The target is a bacterial phosphoribosyl-AMP cyclohydrolase.

Target sequence: MDGESAFLDEVRWNQDGLVNVVAQDATSREILMQAWMNREALLETLRRGEVVYWSRSRQKLWHKGEESGHVQKLHALRLDCDGDVIVADVEQVGGIACHTGRANCFFRTLEVREARPEWVENSAVLKDMSTVYSKGSGRPESNKEDIHER

Starting minibinder sequence: QPNPGLKSPAFWAKAAEVAKLMDARDYEAAYRLLEEMRASGEFKGYGLNHIRILMFLVKEEQARYRRERERRRQ

Here is the predicted structure of the unmutated complex.
């Protein structure tokens, strides 16, 4: 057993060999999305300079934005003090990080409306993602796969 | 005035070339390109840091590839 990639051992991988990753825009500081990486995904992210996640639903590498062109160009990886969360500081190409076509996946805010707390939708859909997959498949279920890759 | 800590389009173009060379297992060319990038002084902050990380990774992959080839001969 060699220790050539000792920096990977500093990450506190969970029982499935995964670490939580939060993508943040390096310029605006907006939180874009969260997903997961295993060791291979982290190394591939470094090699490509673009974020590669691990898809739990598909059990394979997920190069974010590869098909749409909305890749996340990597500026830095930062590790949480407990080692169990990584922040990826990125440039979100196209400005759309969420499968819903929104700038980010955190578009519902807890607010009081009519005397009760509700999760209120507060950002615009910038691109209609329902038609993105019609070029290749035509089945609506392919969109559900993007939803589960977190 | 550009943010010198952020990576530039020029950085990403060259990093893509490095990735292609690594995929082709041309580790000497990949490392040489990274040395040129570092020596140019063009890349600072995150770019310079990433160059150094890639230089480390190229050497690790090259060493691993050599060990795998040696084992197959035995």
């Amino acid at each position: 057993m060699d220790g050539e990639s000792a920096f990977l051992d500093e990450v506190r991988w969970n029982q499935d060999g995964l670490v939580n990753v939060v993508a943040q825009d390096a310029t605006s500081r907006e939180i874009l999305m969260q997903a997961w990486m295993n060791r291979e995904a982290l190394l591939e992210t470094l090699r490509r300079g673009e974020v590669v996640y691990w898809s739990r639903s598909r059990q394979k590498l997920w190069h974010k934005g590869e098909e749409s062109g909305h890749v996340q160009k990597l500026h830095a990886l930062r590790l949480d003090c407990d080692g169990d969360v990584i922040v990826a500081d990125v440039e979100q190409v196209g400005g759309i990080a969420c499968h819903t076509g929104r700038a980010n996946c955190f578009f519902r805010t807890l607010e009081v409306r009519e005397a009760r707390p509700e999760w209120v939708e507060n950002s615009a859909v910038l691109k209609d993602m329902s038609t993105v997959y019609s070029k290749g498949s035509g089945r609506p279920e392919s969109n559900k796969e993007d939803i589960h890759e977190r | 005035q550009p943010n010198p800590g952020l990576k530039s389009p020029a950085f990403w173009a060259k990093a893509a070339e490095v990735a292609k060379l690594m995929d082709a297992r041309d580790y000497e060319a990949a490392y040489r390109l990274l040395e040129e990038m570092r020596a140019s002084g063009e890349f600072k902050g995150y770019g310079l840091n990433h160059i150094r990380i890639l230089m480390f990774l190229v050497k690790e992959e090259q060493a691993r590839y050599r060990r795998e080839r040696e084992r197959r001969r035995q």

All structures and binding effects described here come from prediction, and none from measurement.

Round 1 makes the substitution H50->V in the binder's third helix, and predicted affinity decreases sharply. H50 forms a hydrogen bond to the backbone of target L46, whereas with valine the model cannot place the binder reliably. Valine is short and has no polar side-chain atoms, so losing that bond is a plausible cause. The starting sequence remains the working design.

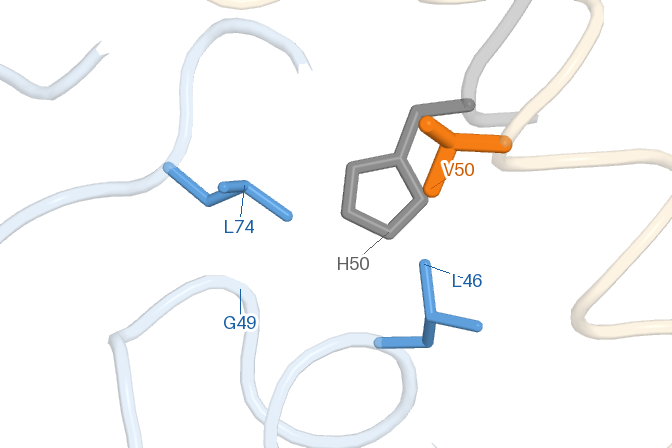
H50->V near target L46, G49 and L74, with the old side chain in gray, the new one in orange and target residues in blue. In every panel, a dashed line is a polar contact in that particular model; the text follows the consensus of the predictions, so the two can differ.

Round 2 tries W12->F in the first helix, and the modelled interface improves greatly. Tryptophan rests against target K73, while phenylalanine lies along K73, L74 and H75 of the same target strand. Binder H50 also gains packing against target L46. The smaller ring apparently fits this surface more closely, showing that a larger side chain need not make more contact. F12 enters the working design.

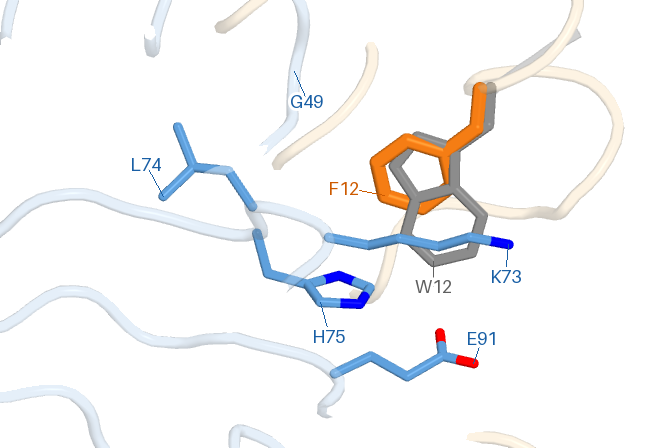
W12->F beside target K73, L74 and H75.

With K7->L + F56->L, in round 3, the design is much less likely to bind, by the model. In the binder's N-terminal loop, K7 hydrogen-bonds to the backbone of target L74 and H75, and in the third helix F56 lies against target E4 and F7. The variant has no dependable binding geometry. Leucine offers neither lysine's amino group nor phenylalanine's broad ring, but the two losses cannot be weighed separately. Both substitutions are dropped.

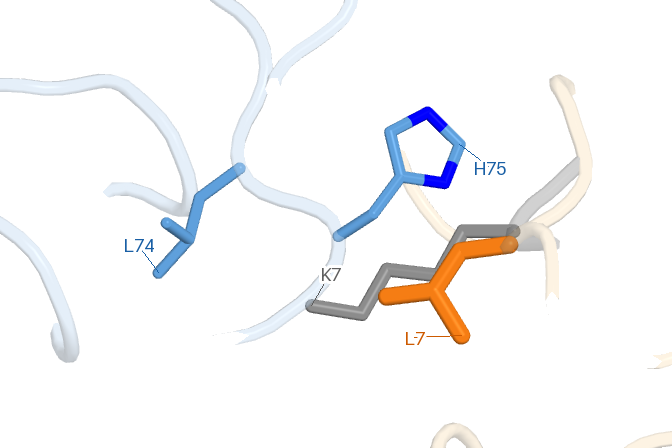
K7->L next to target L74 and H75.

Round 4 combines Y46->N + H50->R, both in the third helix, and the result is far inferior by the score. Binder Y46 covers target H75 and A76, while H50 both touches target L46 and bonds to its backbone. The new complex is too uncertain for its contacts to be read. Arginine can donate hydrogen bonds but may be too long for the space histidine fills, although the change at position 46 could also contribute. The working design stays as it is.

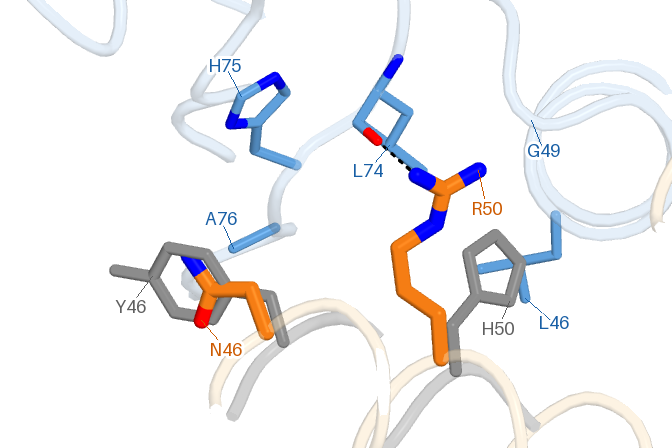
Y46->N + H50->R with target L46, H75 and A76.

In round 5, P2->L leaves predicted affinity about the same. Position 2 lies near the tip of the N-terminal loop, and neither residue holds a lasting contact with the target here. A hydrophobic side chain presumably adds little unless it has a surface to rest on. The substitution is not kept.

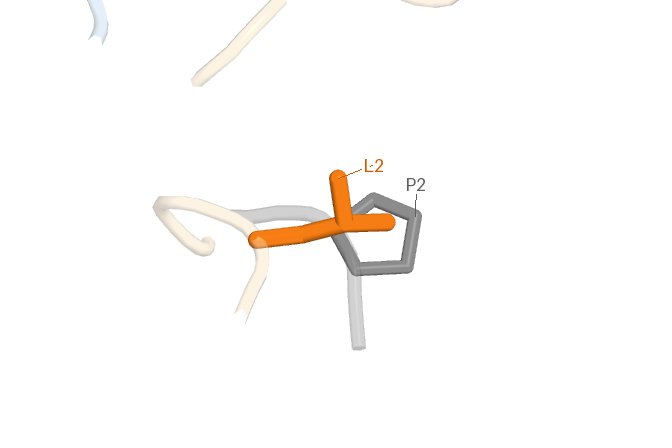
P2->L, with no target residue near enough to be drawn.

Round 6 tests N3->P + F56->Y, and the pair is roughly equal to the working design by the score. Loop position 3 has no stable partner before or after. At position 56, the ring trades target E4 and F7 for S5, and binder E60 loses its hydrogen bond to that serine. This end of the interface seems to tolerate some rearrangement without profiting from it. Neither substitution is carried forward.

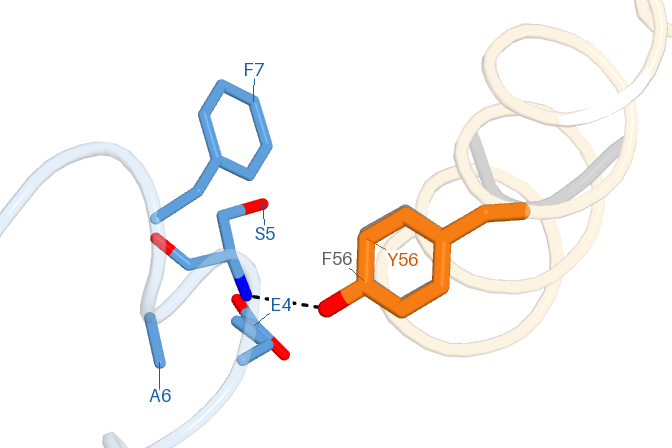
F56->Y alongside target E4, S5 and F7.

Round 7 introduces A15->H + K20->A + Y46->N, giving what is expected to be a stronger binder. In the first helix, A15 only grazes target R47, but histidine hydrogen-bonds to the backbone of target L46 and R47 and leans on R48. Position 20 makes no steady contact either way, and binder N46 keeps target H75 while giving up A76. Elsewhere, binder L6 gains target A26, K7 loses a hydrogen bond to the backbone of target H75, and E60 loses its bond to target S5.

Backbone carbonyls at the end of a helix often lack partners, so a histidine reaching this end of the target helix is an attractive explanation, though it is not tested alone. All three substitutions join the working design.

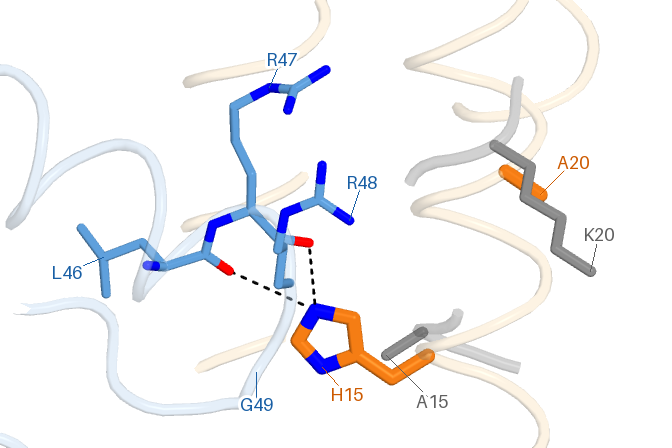
A15->H + K20->A, shown with target L46, R47 and R48.

Round 8 applies K7->Q + H15->W, and the modelled interface deteriorates severely. Q7 retains packing and a main-chain hydrogen bond with target H75 but lets go of L74. W15 preserves histidine's contacts and adds target G49 and L74. Meanwhile binder H50 leaves target L46 to bond with the backbone of H75, and binder N46 loses its contact with H75. The bulky indole may push H50 aside, or the loss of lysine may loosen the loop. Either way, new contacts at one position can hide losses nearby, and the pair is rejected.

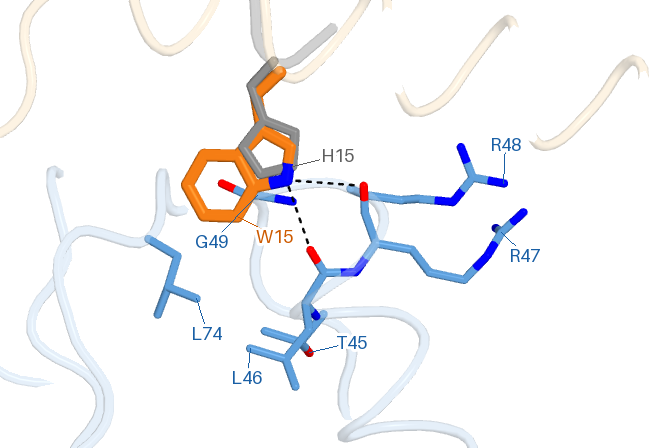
H15->W among target L46, R47, R48, G49 and L74.

For H50->E, in round 9, predicted affinity decreases. Glutamate merely brushes target L46, where histidine provides both packing and a backbone hydrogen bond. A charged carboxylate cannot donate to a carbonyl, which probably explains the loss, and a new bond from binder H15 to the backbone of target G49 does not make up for it. Together with the valine and arginine variants, this suggests that the site prefers a donor of histidine's size and shape. H50 stays.

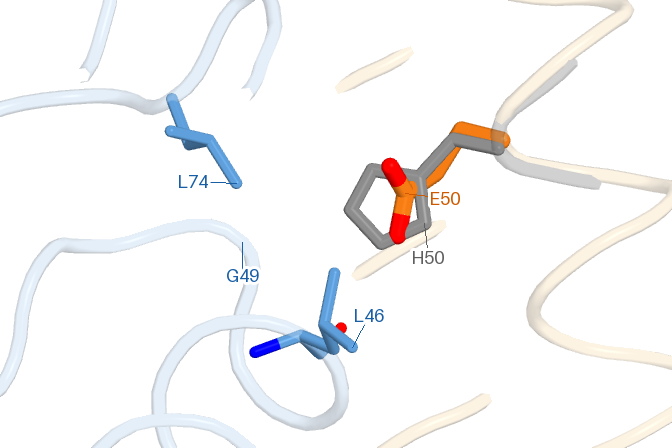
H50->E close to target L46, G49 and L74.

Round 10 pairs F12->H + N46->Y, and the variant is expected to be a weaker binder. H12 touches target K73 but not L74 or H75. The restored Y46 regains target A76, while binder L6 slips off target A26. Histidine may be too small and polar to cover the strand as phenylalanine does, but the return to tyrosine could share the blame. The working design keeps F12 and N46.

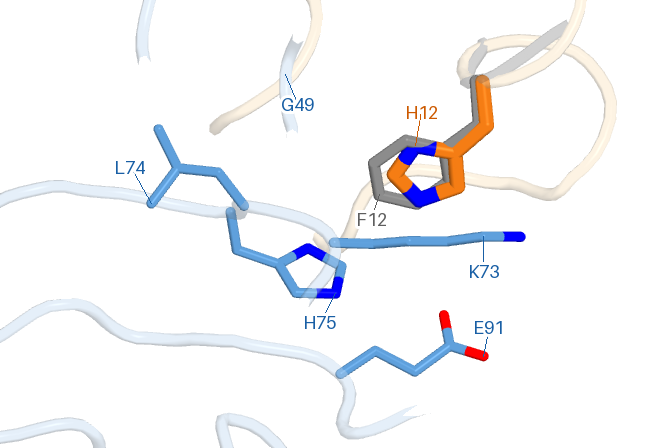
F12->H facing target K73, L74 and H75.

In round 11, F12->R + L54->F makes binding far less likely, by the model. Beforehand, F12 spans target K73 to H75, and L54, in the third helix, sits just within reach of target L46 and R47. Afterward, no trustworthy arrangement of the two proteins emerges. Arginine would bring a positive charge next to target K73, and phenylalanine might crowd the target helix, but both ideas are conjecture. The substitutions are discarded.

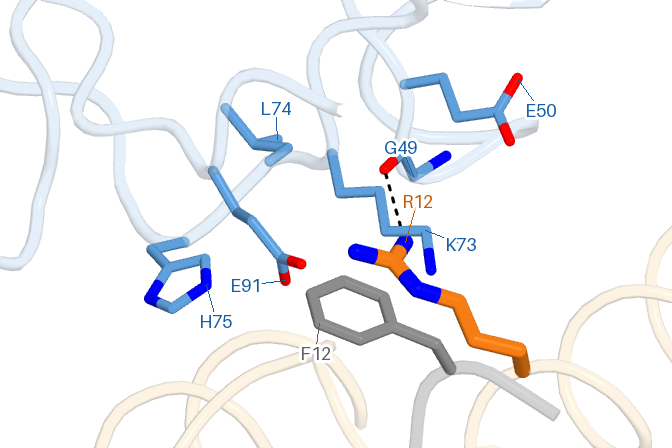
F12->R with target K73, L74, H75 and E91.

Round 12 tries P2->L on the current working design, and the modelled interface is neither better nor worse to any clear degree. Position 2 again finds no stable partner. Binder L57 loses its packing against target F7 at no evident cost, and proline is retained.

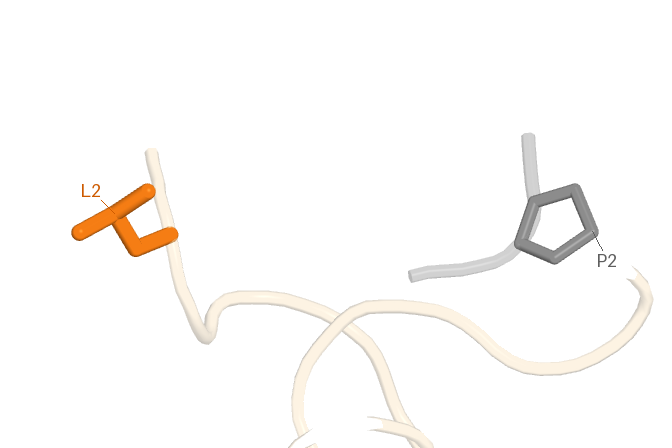
P2->L with the old binder laid onto the new pose and no target residue within drawing distance.

R52->K, the substitution in round 13, has essentially no effect on predicted affinity. Although position 52 belongs to the third helix, neither side chain engages the target consistently. Exchanging one positive residue for another outside the contact surface would be expected to matter little. The working design is unchanged.

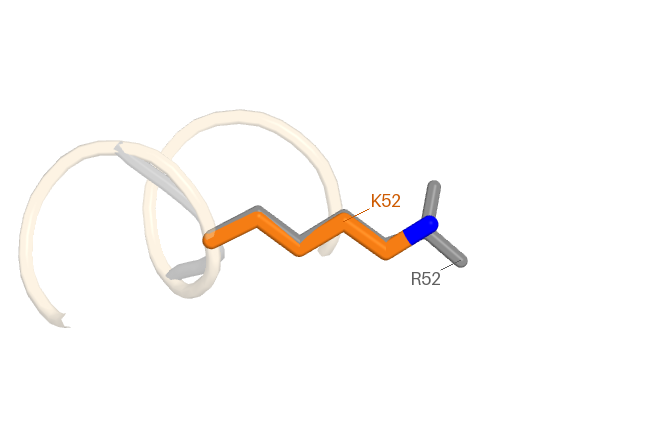
R52->K, with no target residue close enough to appear.

Round 14 places A10->E + A19->L in the first helix, and predicted affinity increases. Position 10 has no regular target contact in either form. A19 hardly reaches target R47 and R48, whereas leucine packs against both, and binder L54 now settles against R47 too. Binder H15 gives up its bond to the backbone of target L46, and L57 its contact with target F7.

Arginine has a hydrocarbon stem beneath its charged tip, which can make a good surface for leucine. That makes L19 the likelier contributor, although an indirect effect of E10 cannot be excluded. Both are carried forward.

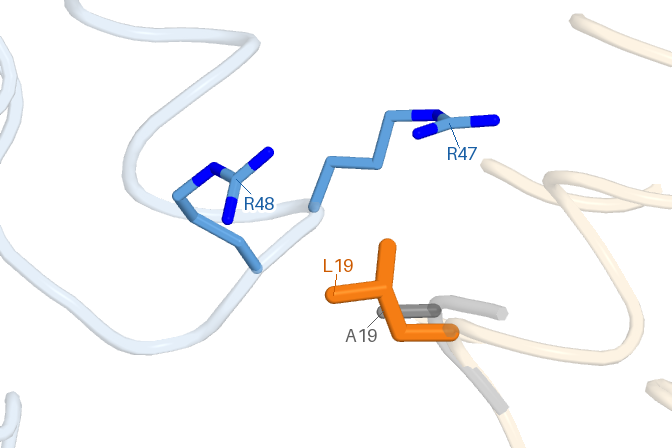
A19->L beside target R47 and R48.

Round 15 places L54->Q + E61->D in the third helix, and predicted affinity decreases steeply. Q54 exchanges leucine's packing against target R47 for hydrogen bonds to the backbone of L46 and R47. D61, one carbon shorter than glutamate, no longer forms the salt bridge to R47. Binder H15 also loses target R48 and F56 loses target E4, though L57 recovers target F7. The new bonds seem a poor trade for holding the R47 side chain by both packing and charge. Neither substitution is tested alone, and neither is kept.

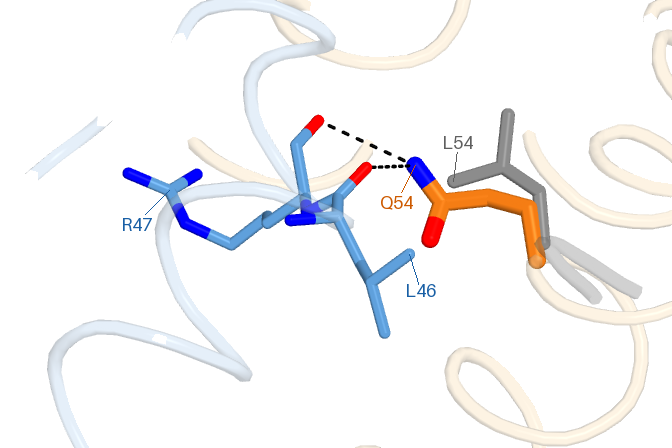
L54->Q next to target L46 and R47.

Round 16 makes P2->L + P4->G in the N-terminal loop, and the result is superior by the score. Unlike proline, L2 now lies against target R29 and D89. Position 4 has no stable contact before or after, and binder N46 loses its packing against target H75. Since P2->L alone makes no clear difference in rounds 5 and 12, glycine may give the loop the freedom to bring leucine to the surface. This remains an inference, because P4->G is not tried alone and the working design has changed since those rounds. Both substitutions are adopted.

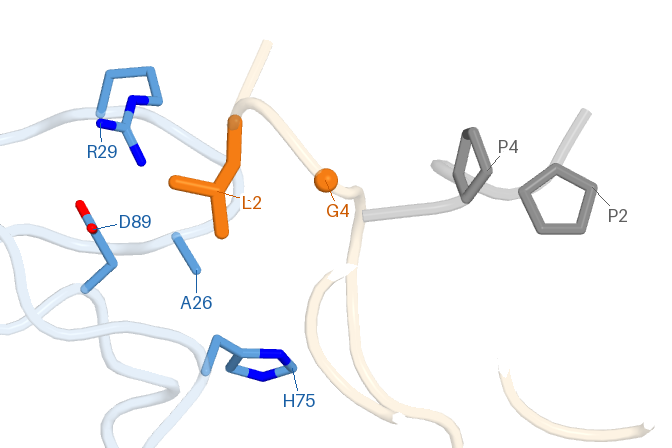
P2->L + P4->G near target A26, R29, H75 and D89, with the old binder laid onto the new pose.

The best design overall is this last one, carrying P2->L + P4->G + A10->E + W12->F + A15->H + A19->L + K20->A + Y46->N. Its interface is predicted with confidence, and it is expected to be a much stronger binder than the starting design.

Final sequence: QLNGGLKSPEFFAKHAEVLALMDARDYEAAYRLLEEMRASGEFKGNGLNHIRILMFLVKEEQARYRRERERRRQ

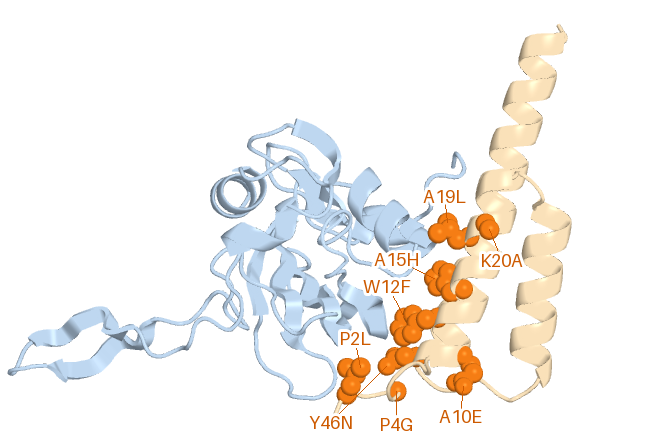
The whole final complex, with the target in pale blue, the binder in pale orange and side chains that differ from the start as orange spheres.

The predictions favor a binder that holds two neighboring parts of this target, the strand from K73 to H75 and the helix end from L46 to R48. On the strand, they favor a medium-sized, nonpolar ring at binder position 12, where phenylalanine gives the only gain traced to a single substitution. Binder K7 adds backbone hydrogen bonds there, and L6 adds packing. At the helix end, they favor compact hydrogen-bond donors, clearly binder H50 and probably H15, with hydrophobic I53 and L57 against target L46. Target R47 appears best served by nonpolar contact from binder L19 and M22, with leucine kept at position 54, and by acidic partners that can reach its charge, D23 and E61. At the margins, binder position 56 accepts either phenylalanine or tyrosine, and L2 reaches target R29 and D89 in the design that also has G4.

The predictions argue against replacing H50 and against tryptophan at position 12. With less certainty, since these substitutions come in pairs, they also disfavor polar or charged residues at position 12, replacing K7, a bulky ring at position 15, and giving up the packing and salt bridge that binder L54 and E61 offer target R47.